# Fitting a nanobody to a DUF1795 protein

How does a binder cover greasy side chains while also satisfying the acidic ones beside them? This site on a DUF1795 domain-containing protein from Planctomycetota poses that problem: its strands and a neighbouring helix mix nonpolar surface with carboxylates, which are costly to bury without polar partners.

Target sequence: MPAEYNNRGIRFQYPENWRVEEDDLWTGRHSVTVYSPEGAFWSVSVHPRDTDPHKLADAAVQAMRQEYDTLEVESSPVTIGNRQLIGYEMNFFHLDLICTAQVHCVRTEQGTYVFFAQGWDREFEKYAAVFQAMTTSCLSYVKKLSYWD

Starting nanobody: QVQLQESGGGLVQAGGSLRLSCAASGGTVSDYSMGWFRQAPGKEREFVAASSRSGLSTWYADSVRGRFTISRDNAKNTVYLEMNSLKPEDTAVYYCAAGVPFPFFVGSRRMYRFWGQGTQVTVSS

Predicted starting complex, target first:
């Protein structure tokens, strides 16, 4: 049975046995992160609507490059509903573990959203559909501009 | 697996300074994001400061920004927290923590896999 987060203008559904934490430290914006029991995670933050989603995605990649000398980056755009998200898939190595992370960004009527997901090789594959469902759920609550106003 | 041991805590008067140390063994601090957290009696453990694996990025809780400094000495396999202008509100057990390097969400305790036993800091008025 899914749980729901609804606070600070961000709303999404997530697995009931995952843990939610809020953080203001990335770019000075509120972010909400949901952790699997094994430590994989998905996160969302919202930036002013005029923020360029390409610049946000590129900045995320550059921050990761500072942490990982061998970061492999591939363009990974996705379409969710009628929205095209730009983004990257990142593969990197920490000690003996292969990690996958994805960043996806989209400008919406209510702000520029940044979604981040990360897991170990098997955990990322295991939870990839869950990450996408949370992103889909989050964007499903974003209001569309009224044509008639 | 990395083990962490804090030291340098103690009793200090308000306005004073302390430097905490976090020595690592069984692992190398340059492989991890490193953080400091604190917990006062009856309160949740809260974020204080973090340093990226490279040391190029640091983060601080608003309540300590400008007063505390996190730093690394990779050659000594040690992380420090320099605390200046201490206030009674800084009284807490201070914990060192290590996590998978990730430059986002560093204030969440869930980003950190390994924790020290803590060192008590008491700031008297």
């Amino acid at each position: 049975m899914p749980a729901e987060y609804n606070n600070r203008g961000i709303r999404f559904q997530y697995p009931e046995n995952w843990r939610v934490e809020e953080d203001d430290l990335w770019t000075g914006r509120h972010s909400v992160t949901v952790y699997s029991p094994e430590g994989a995670f998905w996160s969302v933050s919202v930036h002013p609507r005029d923020t360029d989603p390409h610049k946000l995605a590129d900045a995320a990649v550059q921050a990761m490059r500072q942490e990982y000398d061998t970061l492999e980056v591939e363009s990974s755009p996705v379409t969710i509903g009628n929205r095209q998200l730009i983004g990257y898939e990142m593969n990197f190595f920490h000690l003996d573990l292969i990690c996958t992370a994805q960043v996806h960004c989209v400008r919406t009527e209510q702000g520029t959203y940044v979604f981040f997901a990360q897991g170990w090789d098997r955990e990322f594959e295991k939870y990839a559909a869950v990450f996408q469902a949370m992103t889909t759920s989050c964007l499903s609550y974003v209001k569309k501009l009224s044509y008639w106003d | 697996q990395v083990q962490l041991q804090e030291s340098g805590g103690g009793l200090v008067q308000a306005g004073g300074s302390l430097r905490l140390s976090c020595a690592a063994s069984g692992g190398t601090v340059s492989d991890y994001s490193m953080g400091w957290f604190r917990q006062a009696p009856g309160k949740e453990r809260e974020f204080v400061a973090a340093s990226s694996r490279s040391g190029l990025s640091t983060w601080y809780a608003d309540s300590v920004r400008g007063r505390f400094t996190i730093s690394r000495d990779n050659a000594k396999n040690t992380v420090y927290l320099e605390m200046n202008s201490l206030k009674p509100e800084d009284t807490a057990v201070y914990y060192c923590a290590a996590g998978v390097p990730f430059p986002f969400f560093v204030g969440s305790r869930r980003m950190y896999r390994f924790w020290g036993q803590g060192t008590q800091v008491t700031v008297s008025s």

Every structure and change in binding here is computed, and none is confirmed by measurement. Each step edits the parent sequence, meaning the best binder so far. Numbering is sequential along each chain and follows no antibody scheme.

## CDR3 and the target's strands

Q: Binder F102 rests against target F41, M64, F116 and Q118. Can you help me understand the effect of F102→L on recognition?

A: Predicted recognition suffers greatly, and no reliable pose emerges. Leucine may be a poor substitute for the broad ring in this hollow.

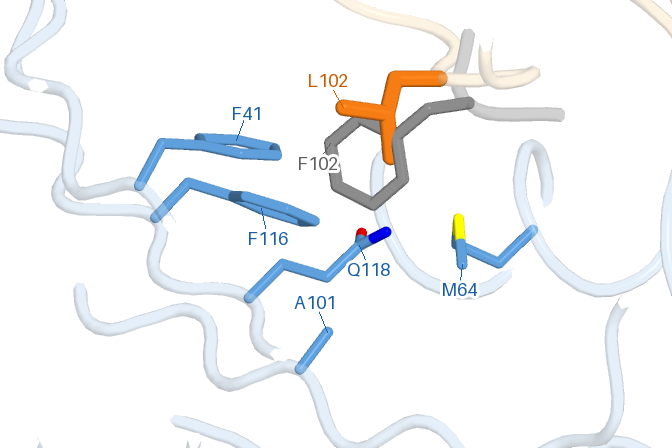
F102→L, with the old side chain gray, the new one orange, and target residues including F41, M64, F116 and Q118 blue. The close-ups each come from a single predicted structure, whose polar contacts are dashed; some don't hold up in repeat predictions, and the text doesn't count them.

Q: Binder R110 forms a salt bridge with target E21 and touches Y35 and the like-charged R19. How does F102→P/R110→S affect the thermodynamic favourability of binding?

A: It is predicted to go up, and this variant becomes the parent sequence. The pose shifts: P102 touches target F41 and F116, S110 hydrogen-bonds to target D23 and Y35, and binder F47, W59 and V106 meet target W26. Proline may stiffen the loop while serine relieves repulsion, but neither edit can be credited alone.

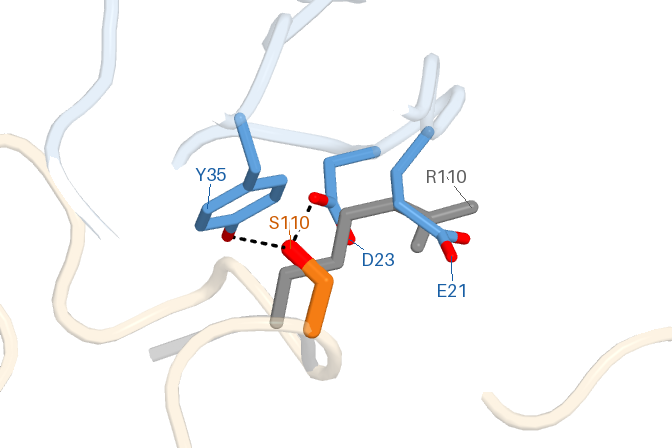
R110→S near target E21, D23 and Y35, with the old binder laid onto the new pose.

Q: Binder P102 sits on target F41 and F116. Claim: P102→Y makes a better binder than the parent sequence. Agree or disagree?

A: Disagree; it is predicted to bind far worse. Tyrosine retains only target F116. Its hydroxyl may fit poorly, or this pose may need proline's constraint.

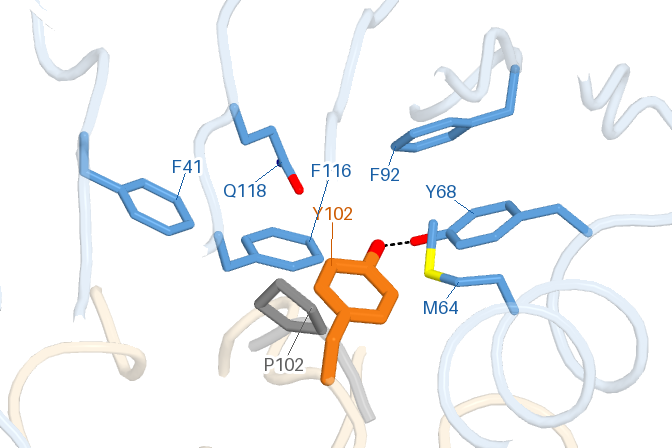
P102→Y among target F41, M64, Y68 and F116.

Q: Binder F105 lies against target L25, S43 and F116. Does F105→G weaken the interaction?

A: Yes, greatly, in the prediction. Glycine makes no lasting target contact, probably leaving a gap and loosening the loop.

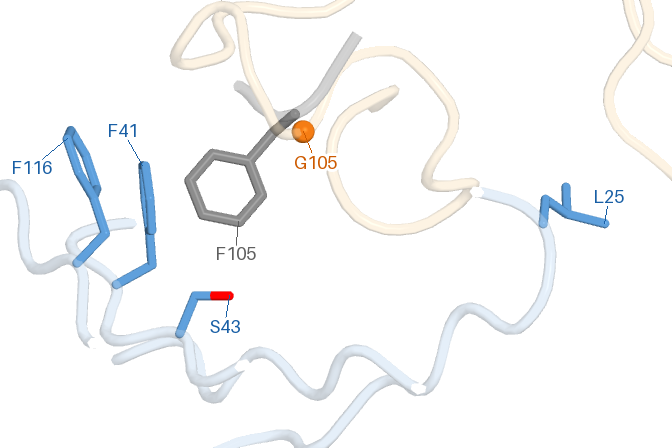
F105→G beside target L25, F41, S43 and F116.

Q: Binder S108 hydrogen-bonds to the backbone of target D24, and binder S110 to target D23 and Y35. What does S108→R/S110→A do to recognition?

A: Modelled recognition suffers badly. Arginine gains a salt bridge to target D23 and hydrogen bonds to S31 and T33, while alanine merely touches Y35. These apparently cannot replace the serines' hydrogen bonds.

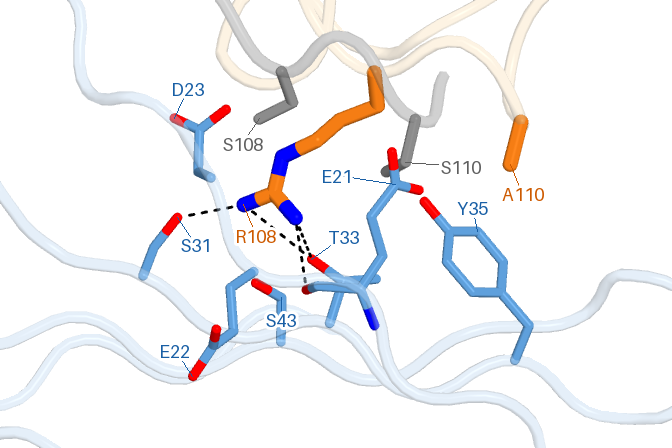
S108→R/S110→A near target D23, S31, T33 and Y35.

Q: Binder M111 leans on target F41. How is the favourability of binding affected by M111→A?

A: It is predicted to go down. The pose shifts, and alanine contacts target Y35 instead, including through a backbone hydrogen bond. It is probably too short to cover F41.

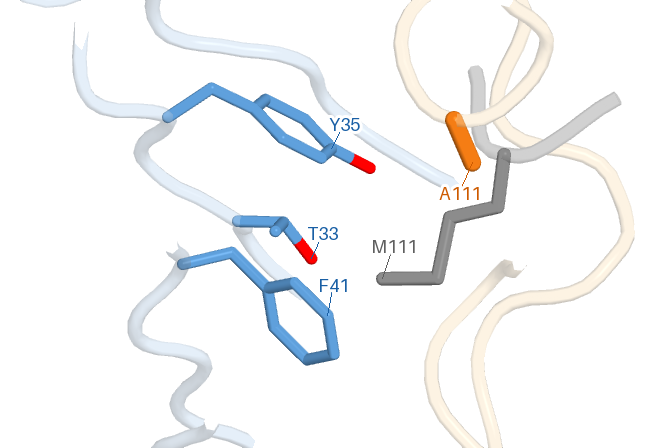
M111→A beside target T33, Y35 and F41.

## The nonpolar tip of CDR3

Q: Binder P103 touches A63 and M64 on the target helix. Claim: P103→F improves on the parent sequence. Agree or disagree?

A: Disagree; computed binding is far worse. The ring reaches target W26, A59, A60 and A63, but binder S108 loses its bonds to target D24. Added bulk may displace the loop.

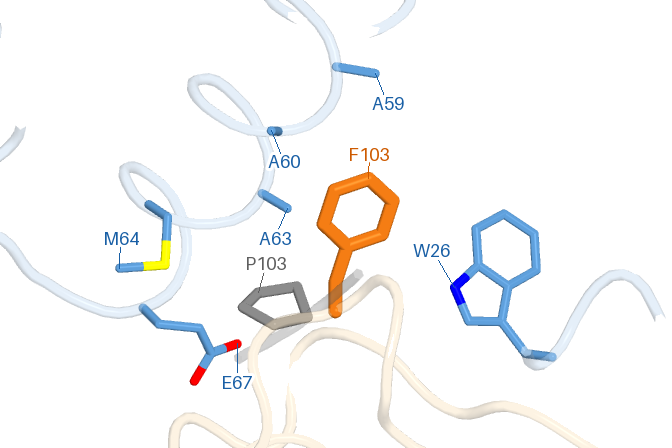
P103→F among target W26, A59, A60, A63 and M64.

Q: Binder F105 covers target L25, S43 and F116, while binder S108 holds the backbone of target D24. Does F105→G/S108→W weaken the interaction?

A: Yes, the predicted loss is large, with no dependable pose. F105→G is already damaging alone, so tryptophan's share is unknown.

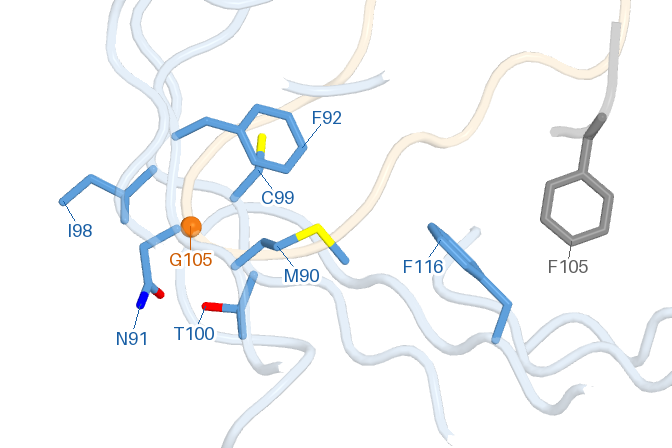
F105→G, with the variant laid onto the earlier pose and target residues including M90, F92, I98 and F116 drawn.

Q: Next to that same binder F105, V106 rests on target W26. How does F105→V/V106→T affect recognition?

A: Recognition is expected to suffer greatly. In a shifted pose, both new residues only graze target D23, with valine also brushing T33. Shrinking one side chain and making the other polar plausibly spoils the nonpolar fit.

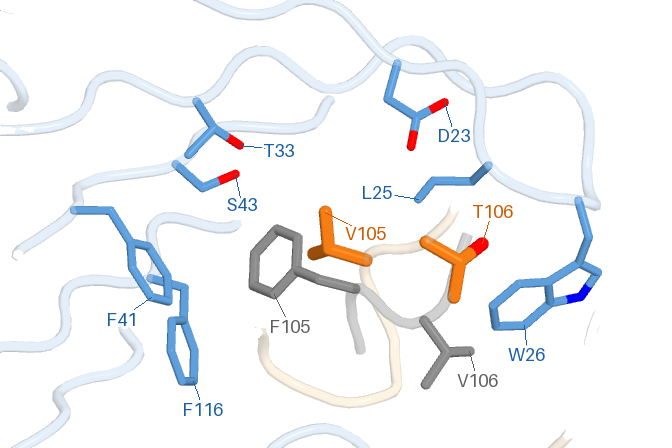
F105→V/V106→T near target D23, L25, W26 and F116.

## CDR3 along the acidic strand

Q: Binder S110 touches target E21 and hydrogen-bonds to D23 and Y35. What happens to the favourability of binding with S110→F?

A: It goes down in the prediction. Phenylalanine still touches target E21 and Y35, but serine's hydrogen bonds vanish, as do those from binder S108 to target D24. That lost network is the likely cost.

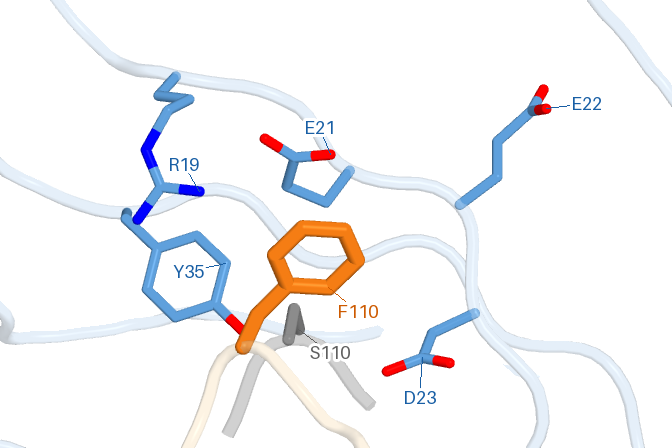
S110→F beside target E21, D23 and Y35.

Q: Binder S108 touches target D23 and bonds to the D24 backbone. Claim: S108→R alone makes a better binder. Agree or disagree?

A: Disagree; it is predicted to bind worse. Arginine again pairs with target D23 and gives up D24, suggesting that backbone pairing matters more here than complementary charge. The drop is smaller than with S108→R/S110→A, so binder S110 probably contributes too.

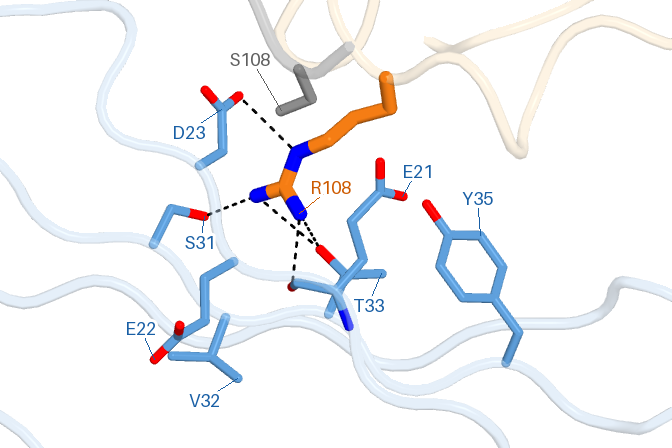
S108→R near target E21, D23, S31 and T33.

Q: Binder S110 has target D23 and Y35 as its polar partners. Does S110→L weaken the interaction?

A: Yes, the modelled interaction weakens sharply. Like phenylalanine, leucine touches target E21 and Y35 but loses the bonds made by both binder serines, probably at similar cost. The contacts do not explain why its drop is larger.

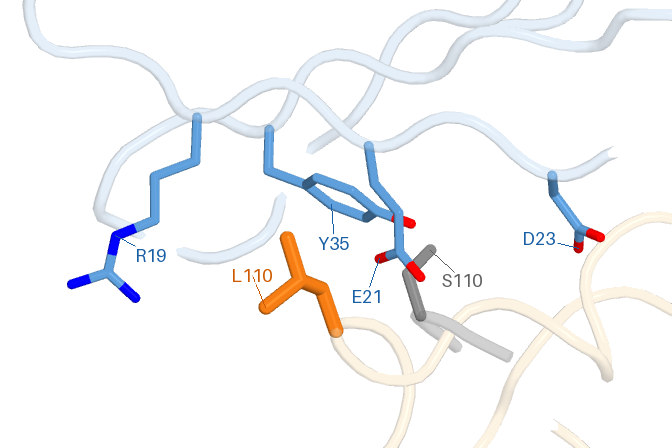
S110→L beside target R19, E21, D23 and Y35.

Q: Binder S110 bonds to target D23 and Y35, and binder M111 touches target F41. Could you explain the effect of S110→K/M111→W on recognition?

A: Predicted recognition suffers severely, leaving no trustworthy pose to inspect. Two larger side chains may crowd this stretch despite lysine's attraction to acids, but their effects cannot be separated.

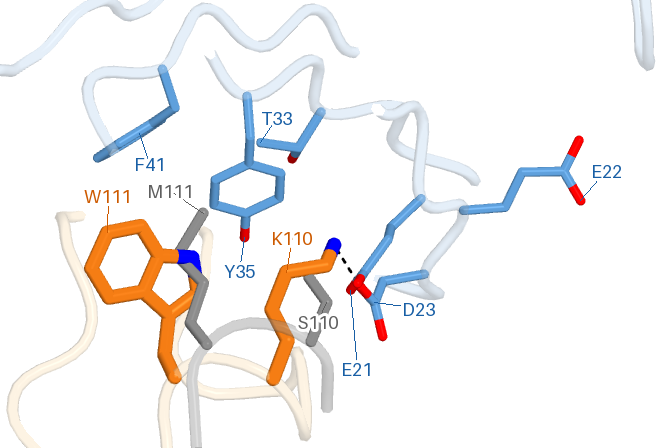
S110→K/M111→W near target E21, D23, Y35 and F41.

## Around the target helix

Q: Binder L56, in CDR2, only brushes target Q66. How is the thermodynamic favourability of binding affected by L56→D?

A: It is predicted to go up, and the edit joins F102→P/R110→S in the parent sequence. Aspartate makes no persistent target contact, so the contacts leave this gain unexplained.

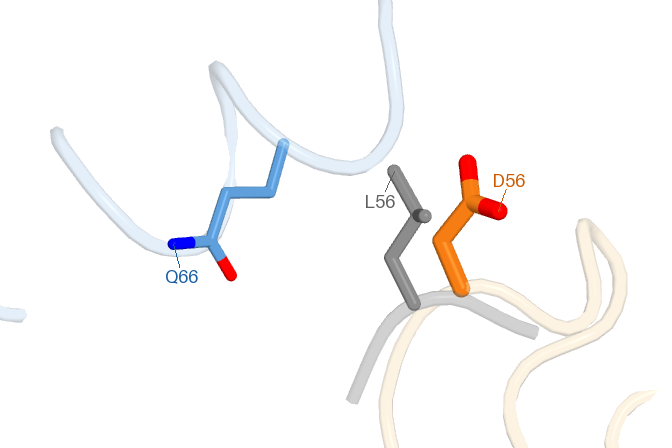
L56→D near target Q66.

Q: Binder S52, also in CDR2, hydrogen-bonds to target E67. Claim: S52→A beats the parent sequence. Agree or disagree?

A: Disagree; predicted binding is much worse. Alanine scarcely reaches E67, and removing the hydroxyl probably deprives that carboxylate of a valuable partner.

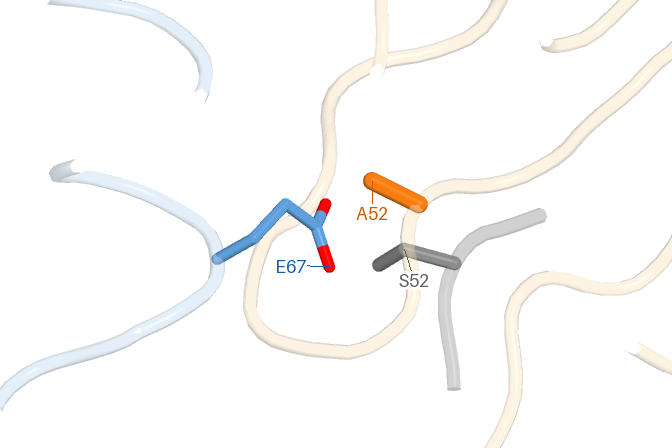
S52→A beside target E67.

Q: Nearby, binder S57 lightly touches target Q66 and E67. Does S57→R weaken the interaction?

A: Yes, by a large predicted margin. Arginine gains a hydrogen bond to target Q66, but binder framework residue E44 loses its salt bridge to target R8. The local gain may come at the expense of fit elsewhere.

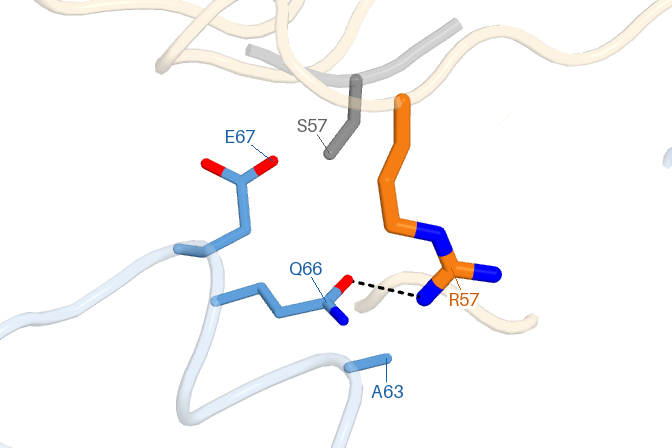
S57→R near target A63, Q66 and E67.

Q: In CDR3, binder P103 now touches target A63, M64 and E67, and binder F105 covers target L25, F41, S43 and F116. What does P103→G/F105→V do to recognition?

A: Computed recognition suffers greatly, and no convincing pose is found. A floppier loop and a missing ring could both contribute, though this step isolates neither.

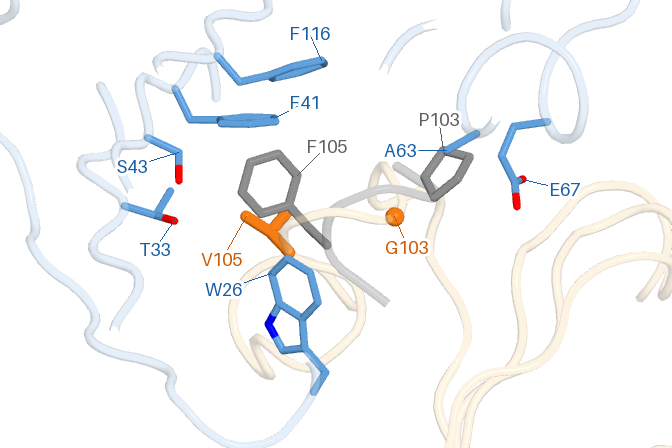
P103→G/F105→V among target F41, S43, A63, E67 and F116.

## The whole interface

The best design carries L56→D/F102→P/R110→S. It is predicted to bind far better than the starting nanobody, with a confidently modelled interface.

Final sequence: QVQLQESGGGLVQAGGSLRLSCAASGGTVSDYSMGWFRQAPGKEREFVAASSRSGDSTWYADSVRGRFTISRDNAKNTVYLEMNSLKPEDTAVYYCAAGVPPPFFVGSRSMYRFWGQGTQVTVSS

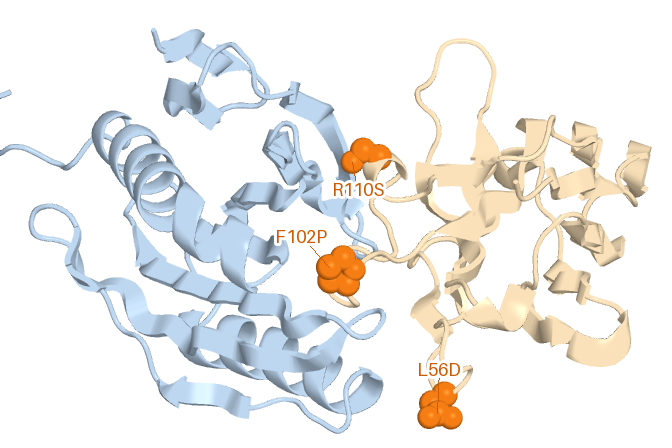
The final complex, with the target pale blue, the binder pale orange and the side chains changed from the start as orange spheres.

The predictions favour a CDR3 with a shaped nonpolar tip: prolines at binder positions 102 and 103 against target F41 and the helix, and phenylalanine at 105 over target L25, F41, S43 and F116. Binder M111 supplies a long nonpolar reach to target F41, while binder F47, W59 and V106 contact target W26.

Beside the acids, they favour small hydrogen-bonding side chains: binder S108 for the backbone of target D24, binder S110 for target D23 and Y35, and binder S52 for target E67. Aspartate is preferred to leucine at binder position 56, for unclear reasons.

They disfavour trimming binder positions 105 or 111, removing the hydroxyl at 52, and adding bulk at 57, 102, 103, 108 or 110, even when the larger side chain offers a new salt bridge or hydrogen bond.